# A nanobody against an FtsK domain-containing protein

Target, an FtsK domain-containing protein from Couchioplanes caeruleus: MPEPSTEGIAVGLSETDLGPARLQLFGADPHLLVFGDSETGKTNTLRVITAQLIRVREPEDLGIVVIDYRRTLLGAVPDEYQMAYCSTRTATETMSTELARLITDRLPPSNLTAEQLRGRSWWQGPEMVVVVDDYDMVATSAGNPLLSLVELLPYGRDVGLHLILARRAGGASRALFDPLLQRLGDLATAGLLHSGSRGEGPLACGVPATRLPAGRAIWARHTARSGPF

Starting nanobody, numbered sequentially along the chain: QVQLQESGGGLVQAGGSLRLSCAASRSLDSFRRMNWYRQPPGMQRELVATIDLVGVADYADSVKGRFTISRDRARNTVYLQMNSLKPEDTGVYYCNAVRAYRRGEEPYNYWGQGTQVTVSS

Modelled complex:
Amino acid sequence: MPEPSTEGIAVGLSETDLGPARLQLFGADPHLLVFGDSETGKTNTLRVITAQLIRVREPEDLGIVVIDYRRTLLGAVPDEYQMAYCSTRTATETMSTELARLITDRLPPSNLTAEQLRGRSWWQGPEMVVVVDDYDMVATSAGNPLLSLVELLPYGRDVGLHLILARRAGGASRALFDPLLQRLGDLATAGLLHSGSRGEGPLACGVPATRLPAGRAIWARHTARSGPF
Amino acid sequence: QVQLQESGGGLVQAGGSLRLSCAASRSLDSFRRMNWYRQPPGMQRELVATIDLVGVADYADSVKGRFTISRDRARNTVYLQMNSLKPEDTGVYYCNAVRAYRRGEEPYNYWGQGTQVTVSS
Repeated sequence: MPEPSTEGIAVGLSETDLGPARLQLFGADPHLLVFGDSETGKTNTLRVITAQLIRVREPEDLGIVVIDYRRTLLGAVPDEYQMAYCSTRTATETMSTELARLITDRLPPSNLTAEQLRGRSWWQGPEMVVVVDDYDMVATSAGNPLLSLVELLPYGRDVGLHLILARRAGGASRALFDPLLQRLGDLATAGLLHSGSRGEGPLACGVPATRLPAGRAIWARHTARSGPF
Repeated sequence: QVQLQESGGGLVQAGGSLRLSCAASRSLDSFRRMNWYRQPPGMQRELVATIDLVGVADYADSVKGRFTISRDRARNTVYLQMNSLKPEDTGVYYCNAVRAYRRGEEPYNYWGQGTQVTVSS
């Protein structure tokens, strides 16, 4: 994998120019969606992203929460970075509630200067990255243990909350009624689209999945936005 | 500086219960992890239970099902409920807190003074 840089973390190599495809996770792109059918490379993508995060942040500045019901990510996060490892619904719901409480305390008060907002000086603590494998097993008709995070996602960069969520492409069109996926869609969340059926329609940034070789993905990004950066 | 104060140790018959407390001088949100360790007589200190920043607990195999770690944020206190105690649970129990983020020259972790637990047969 390419080296991390101040321009973001590498999520793969572009076919067009063989340079790294980069995500500004701690900047403009606070979250990531990963779609694909079974055995298309989603879990390996999560492993690669995790390795990149660990290279750019010290343990005191980065906490990783792993939601991994199938235990395919065991050992992916070193103990000093791992804030929680959740392989059951009960553990995930407990984690989500406590994380939401912690992150809510980071919401900016109304009287901050522009300098204080840029510096995030009103809170201290690690960036919190929640890595979700097999989201289709986590959010089901029986409920969604991650709902307490939904209202915090728009503040992700300001409060140090990041969601990296992998889901199978099959059935994703129905899953777009899921409140968490809807919120990520409203935020124009970037996506890595591994092999999947085009029939599921747009999955990230208006881009559908297509059939691809294993390990290949489409990098779907919202085009650059004007803003006060 | 962080101070950790354990209490609740004592002498108890096998099969009995104790609850240990660890009061912290700083908000529990400032710690990435809170741990209970124990040091049996003549042996090295060993991890017993852990609770992380987001509230997820884990346990050593020798205490699973018998011990429960919990916390009370309002009192900045972490607890270890110890049920079905056995003579091999005898030892000095230490509270340990791992800092959540770098603060100048603060140590990586903090230790309490320990509290003695003695389980008689």

All structures and binding effects described here are computed, not measured.

## CDR2 position 53 and the CDR3 loop

Binding to the target under L53I, R99N and R103S together is predicted to be impaired. In the parent sequence, L53 rests against target M83 and L102, R99 forms a salt bridge with target E60, and R103 grazes target Q124. The variant has no reliable pose, and the three effects cannot be separated.

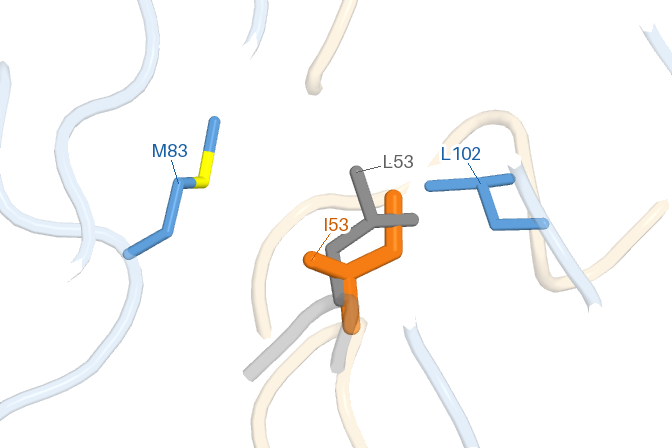
L53I beside target M83 and L102, with the old side chain gray, the new one orange and target residues blue. Here and below, any dashes link polar atoms that lie close in one sampled model; the text goes by what most predictions agree on, which may be fewer bonds.

Variant L53D has decreased predicted affinity relative to the parent sequence. Again the model cannot place the binder with confidence. Aspartate probably suits leucine's position poorly because target M83 and L102 offer no partner for its charge.

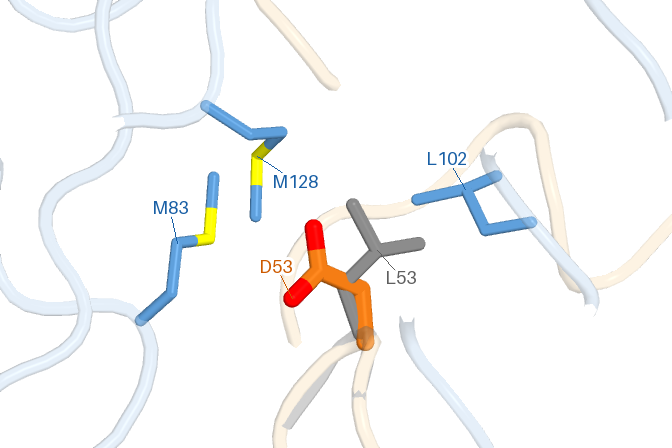
L53D laid onto the earlier design's pose, with target M83, L102 and M128.

Introducing Y101R into CDR3 greatly raises predicted affinity. Tyrosine lies against target Q124 and G125, hydrogen-bonding to the former, whereas arginine makes a backbone-to-backbone hydrogen bond with target E60. Binder A100 gains contact with target P59, V54 with target M83, and R103 with the target's I54 backbone, while binder R33 loses its bonds to target D79 and Q82. Since arginine's new bond uses no side-chain atoms, the benefit may come from reseating the loop. Y101R joins the parent sequence.

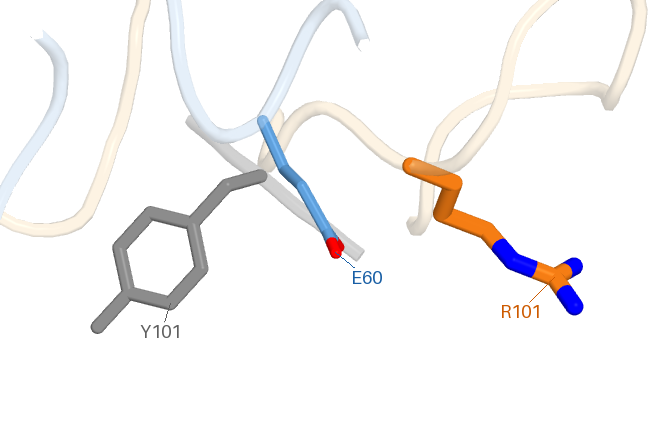
Y101R near target E60, with the old binder laid onto the new pose.

For A100P in CDR3, the prediction is no difference. Proline sits against target P59 and E60 just as alanine does, suggesting that the loop tolerates a rigid ring here.

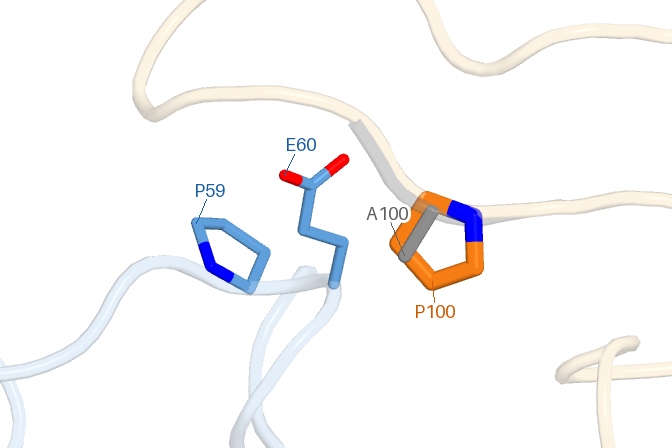
A100P with target P59 and E60.

Binding under A57T, A100P and N109T is predicted to be preserved. Binder positions 57 and 109 make no lasting target contact before or after, and P100 keeps alanine's partners. Binder R73 gains contact with target L102, while G104 loses a backbone hydrogen bond to target E80.

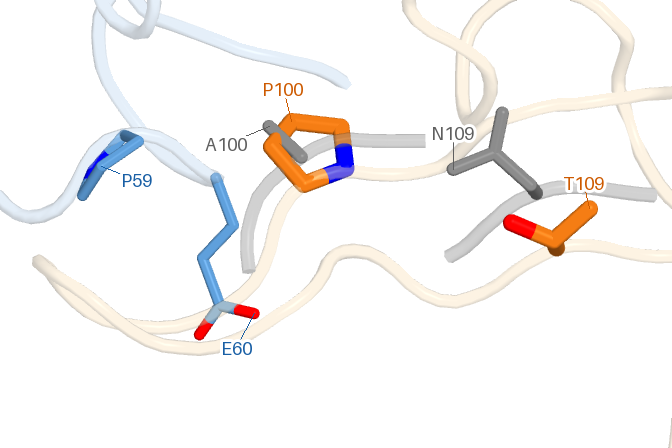
A100P and N109T, with target P59 and E60.

## Side chains across the three loops

Variant R33K matches the parent sequence in predicted affinity. This CDR1 arginine only brushes target D79, and lysine makes no steady contact, so there seems little to lose.

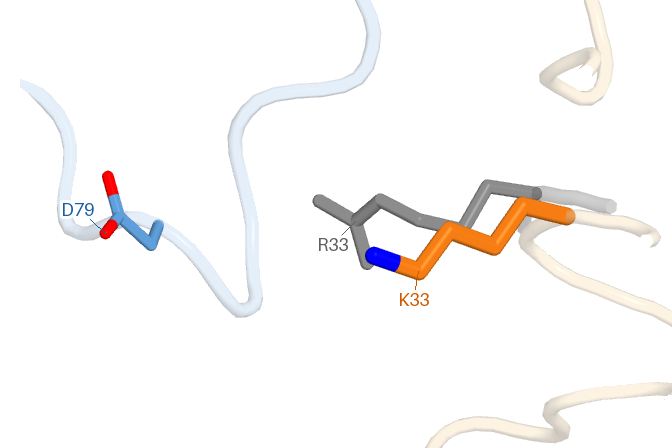
R33K with target D79.

Introducing L53P into CDR2 lowers predicted affinity. Leucine reaches target M83, L102 and P126, but proline keeps only M83, and neighbouring V54 loses its own contact with that methionine. Together with L53D, this suggests that the site needs both a nonpolar side chain and enough reach.

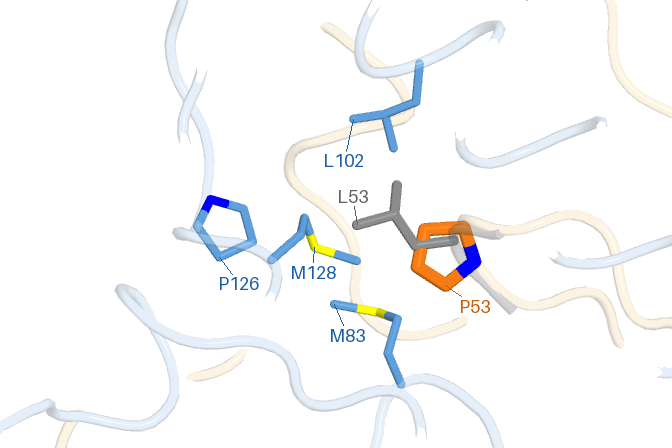
L53P with target M83, L102, P126 and M128.

R102V in CDR3 is predicted to be worse. Arginine lies along target E58, whereas valine only skims E58 and P59. Next door, binder R103 loses its salt bridge to E58 and its hydrogen bond to the target's R57 backbone. New salt bridges, from binder R33 to target D79 and binder R101 to target E60, apparently do not compensate.

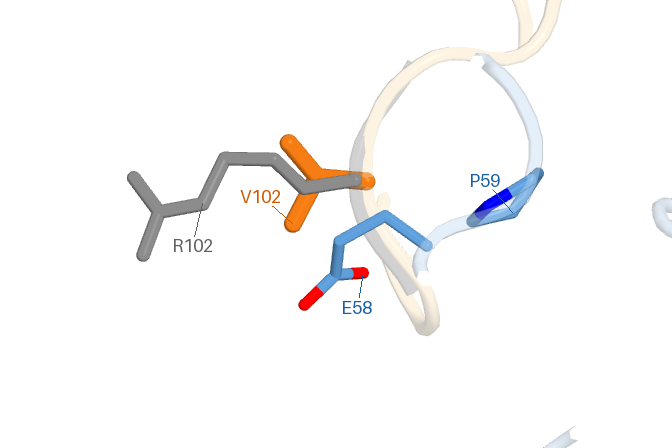
R102V with target E58 and P59.

## Around target M83

Binding under D52V in CDR2 is predicted to be greatly improved. Both side chains make only glancing contact with target M83 and A84, so contacts do not explain the gain. One possibility is that valine avoids the cost of stripping water from a charge beside a nonpolar surface. D52V is carried forward.

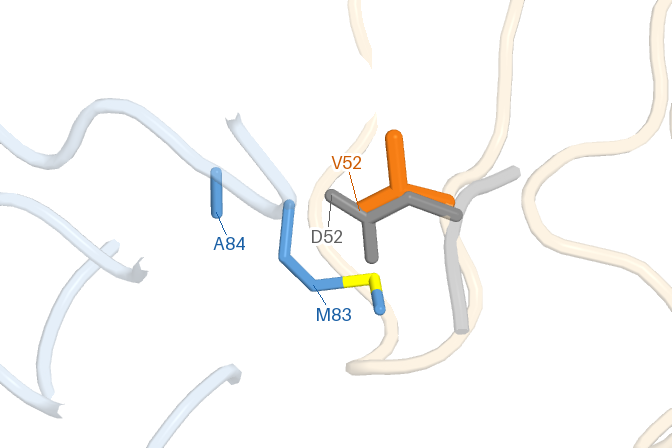
D52V with target M83 and A84.

The variant combining R33K, V54T and G104S has decreased predicted affinity. Binder V54 nestles against target M83, M95 and L99. Threonine hydrogen-bonds to the M83 backbone but gives up the other two, both on a helix. Position 33 stays out of contact, and S104 loses glycine's faint touch on target E80. Lost hydrophobic packing is a plausible cause, though V54T is not tested alone.

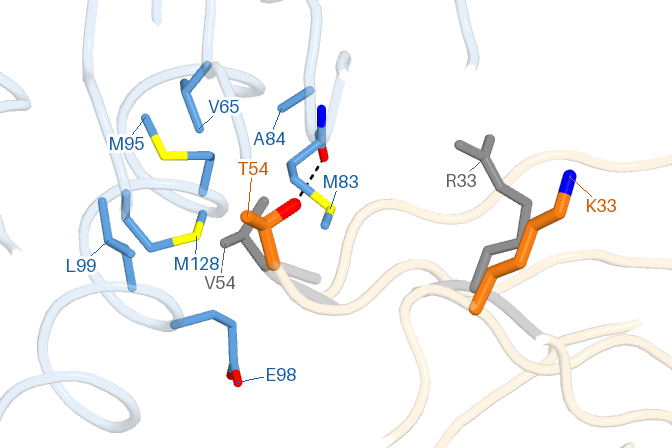
V54T and R33K, with target V65, M83, A84, M95, E98, L99 and M128.

Introducing R32M, R103F and G104H sharply lowers predicted affinity, and the pose shifts. Binder R32 hydrogen-bonds to the backbone of target P59, L62 and E80; methionine merely leans on E60, M83 and P126. Binder R103 bonds to target I54, R57, E58 and Y81; phenylalanine instead grazes target R120, W123 and Q124. H104 makes no steady contact. Neither arginine's replacement has a side chain that can donate hydrogen bonds, which probably matters, but individual contributions are unresolved.

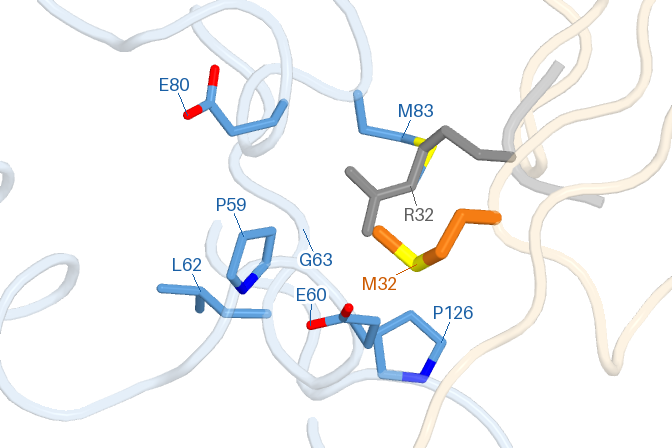
R32M with target P59, E60, L62, G63, E80, M83 and P126.

For G55Q in CDR2, the prediction is weaker binding. Glycine sits lightly by target T94 and E98, while glutamine settles against target A84. Despite some new packing nearby, binder V56 loses target M95, and binder R32 loses its bonds to the target's P59 and L62 backbone. The added bulk may disturb how the binder sits.

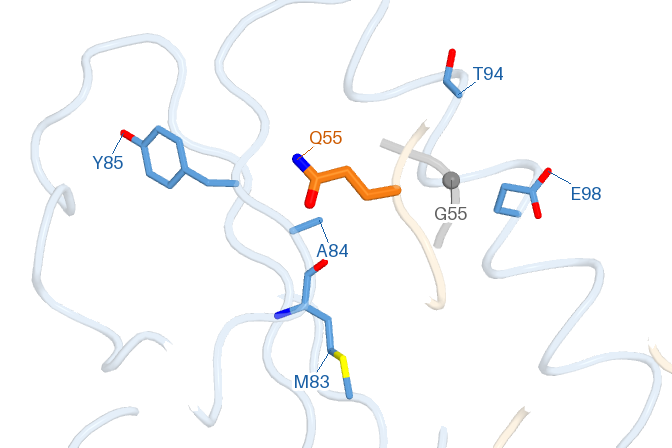
G55Q with target M83, A84, Y85, T94 and E98.

## Contacts near target D79, M95 and E60

Binding under S30D, R33K and A100P is predicted to be improved. K33 forms a salt bridge with target D79, where arginine has no steady contact. P100 retains target P59 and E60, and CDR1 position 30 stays off the target. R33K and A100P were each neutral in an earlier parent sequence, and S30D is never tested alone, so no single substitution earns the credit. All three are kept.

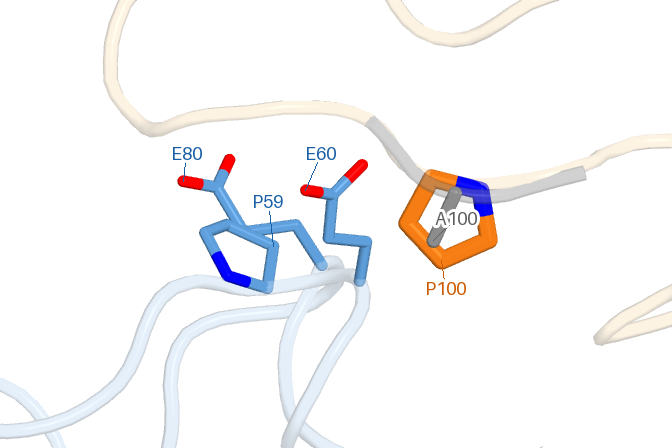
A100P with target P59, E60 and E80.

Variant V56I matches the parent sequence in predicted affinity. Valine in this CDR2 position contacts target M95, and the larger isoleucine also reaches A91 and T94 on that helix. More contact does not necessarily mean a better design, and V56 stays.

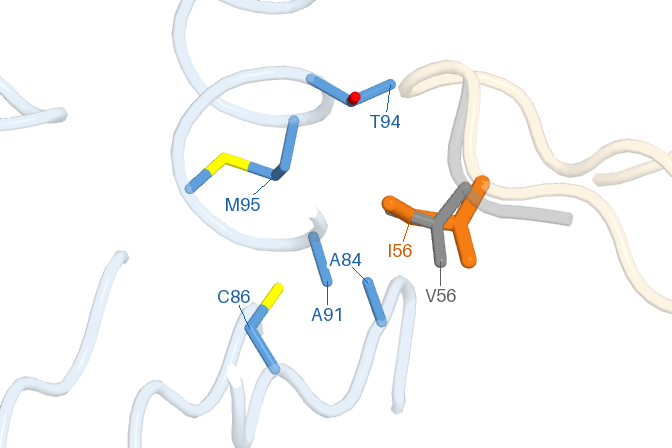
V56I with target A84, C86, A91, T94 and M95.

Introducing V52N lowers predicted affinity. Asparagine trades valine's light contact with target M83 and A84 for a hydrogen bond to the M83 backbone. Meanwhile, binder V56 loses target M95, and salt bridges break between binder D29 and target R101 and between binder R73 and target E98, although R73 picks up target D105. With aspartate also behind valine, position 52 appears to prefer a nonpolar residue.

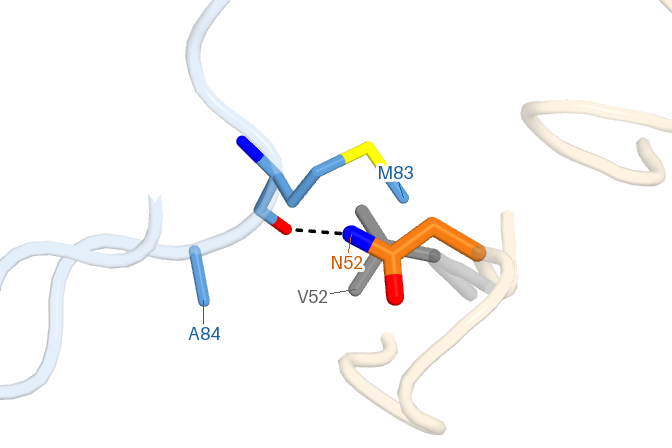
V52N with target M83 and A84.

R32Y, V56W and R101Q together are predicted to be far worse. Y32 keeps contact with target M83 but loses arginine's hydrogen bonds to the target backbone. W56 meets target A84 instead of M95, and Q101 only brushes target P59 and E60, losing the backbone bond. Any of these could contribute, though both variants that replace binder R32 fare very poorly.

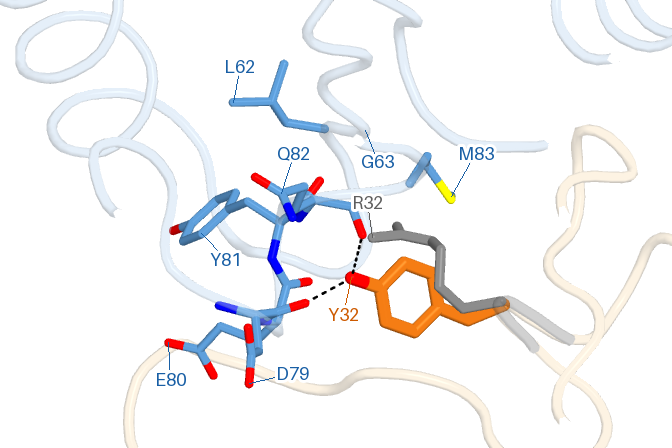
R32Y with target L62, G63, D79, E80, Y81, Q82 and M83.

## The whole interface

The best design carries S30D, R33K, D52V, A100P and Y101R. It is predicted to bind far better than the starting nanobody, with a confidently modelled interface.

Final sequence: QVQLQESGGGLVQAGGSLRLSCAASRSLDDFRKMNWYRQPPGMQRELVATIVLVGVADYADSVKGRFTISRDRARNTVYLQMNSLKPEDTGVYYCNAVRPRRRGEEPYNYWGQGTQVTVSS

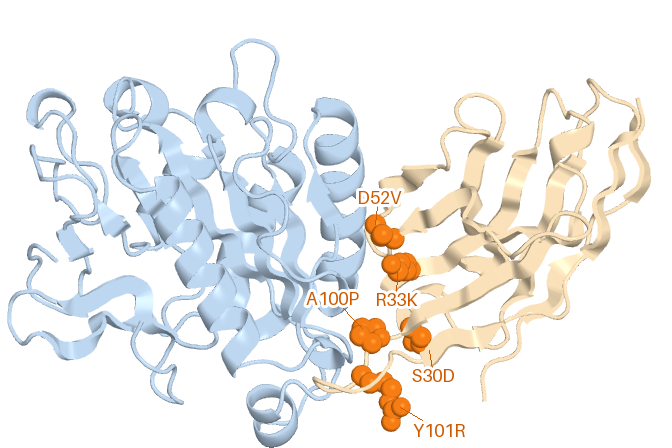
The final complex, with the target pale blue, the binder pale orange and side chains that differ from the start as orange spheres.

The predictions favor a nonpolar CDR2 against target M83, M95, L99 and L102: leucine at binder position 53, valine at 52 and 54, and valine or isoleucine at 56, with glycine left at 55.

Around target residues 54–62, they favor arginines at binder positions 101 and 102 and, on evidence from combined substitutions, at 32 and 103. Binder R32 and R103 supply hydrogen bonds to the target backbone, and R103 also pairs with target E58. Position 100 accepts alanine or proline. The modelled interface further includes salt bridges from binder D29 to target R101, binder K33 to target D79, and binder R71 and R73 to target E98, although their individual importance is unsettled.

The predictions argue against aspartate or asparagine at binder position 52, aspartate or proline at 53, glutamine at 55 and valine at 102, and against combinations that strip away the hydrogen bonds of R32 or R103.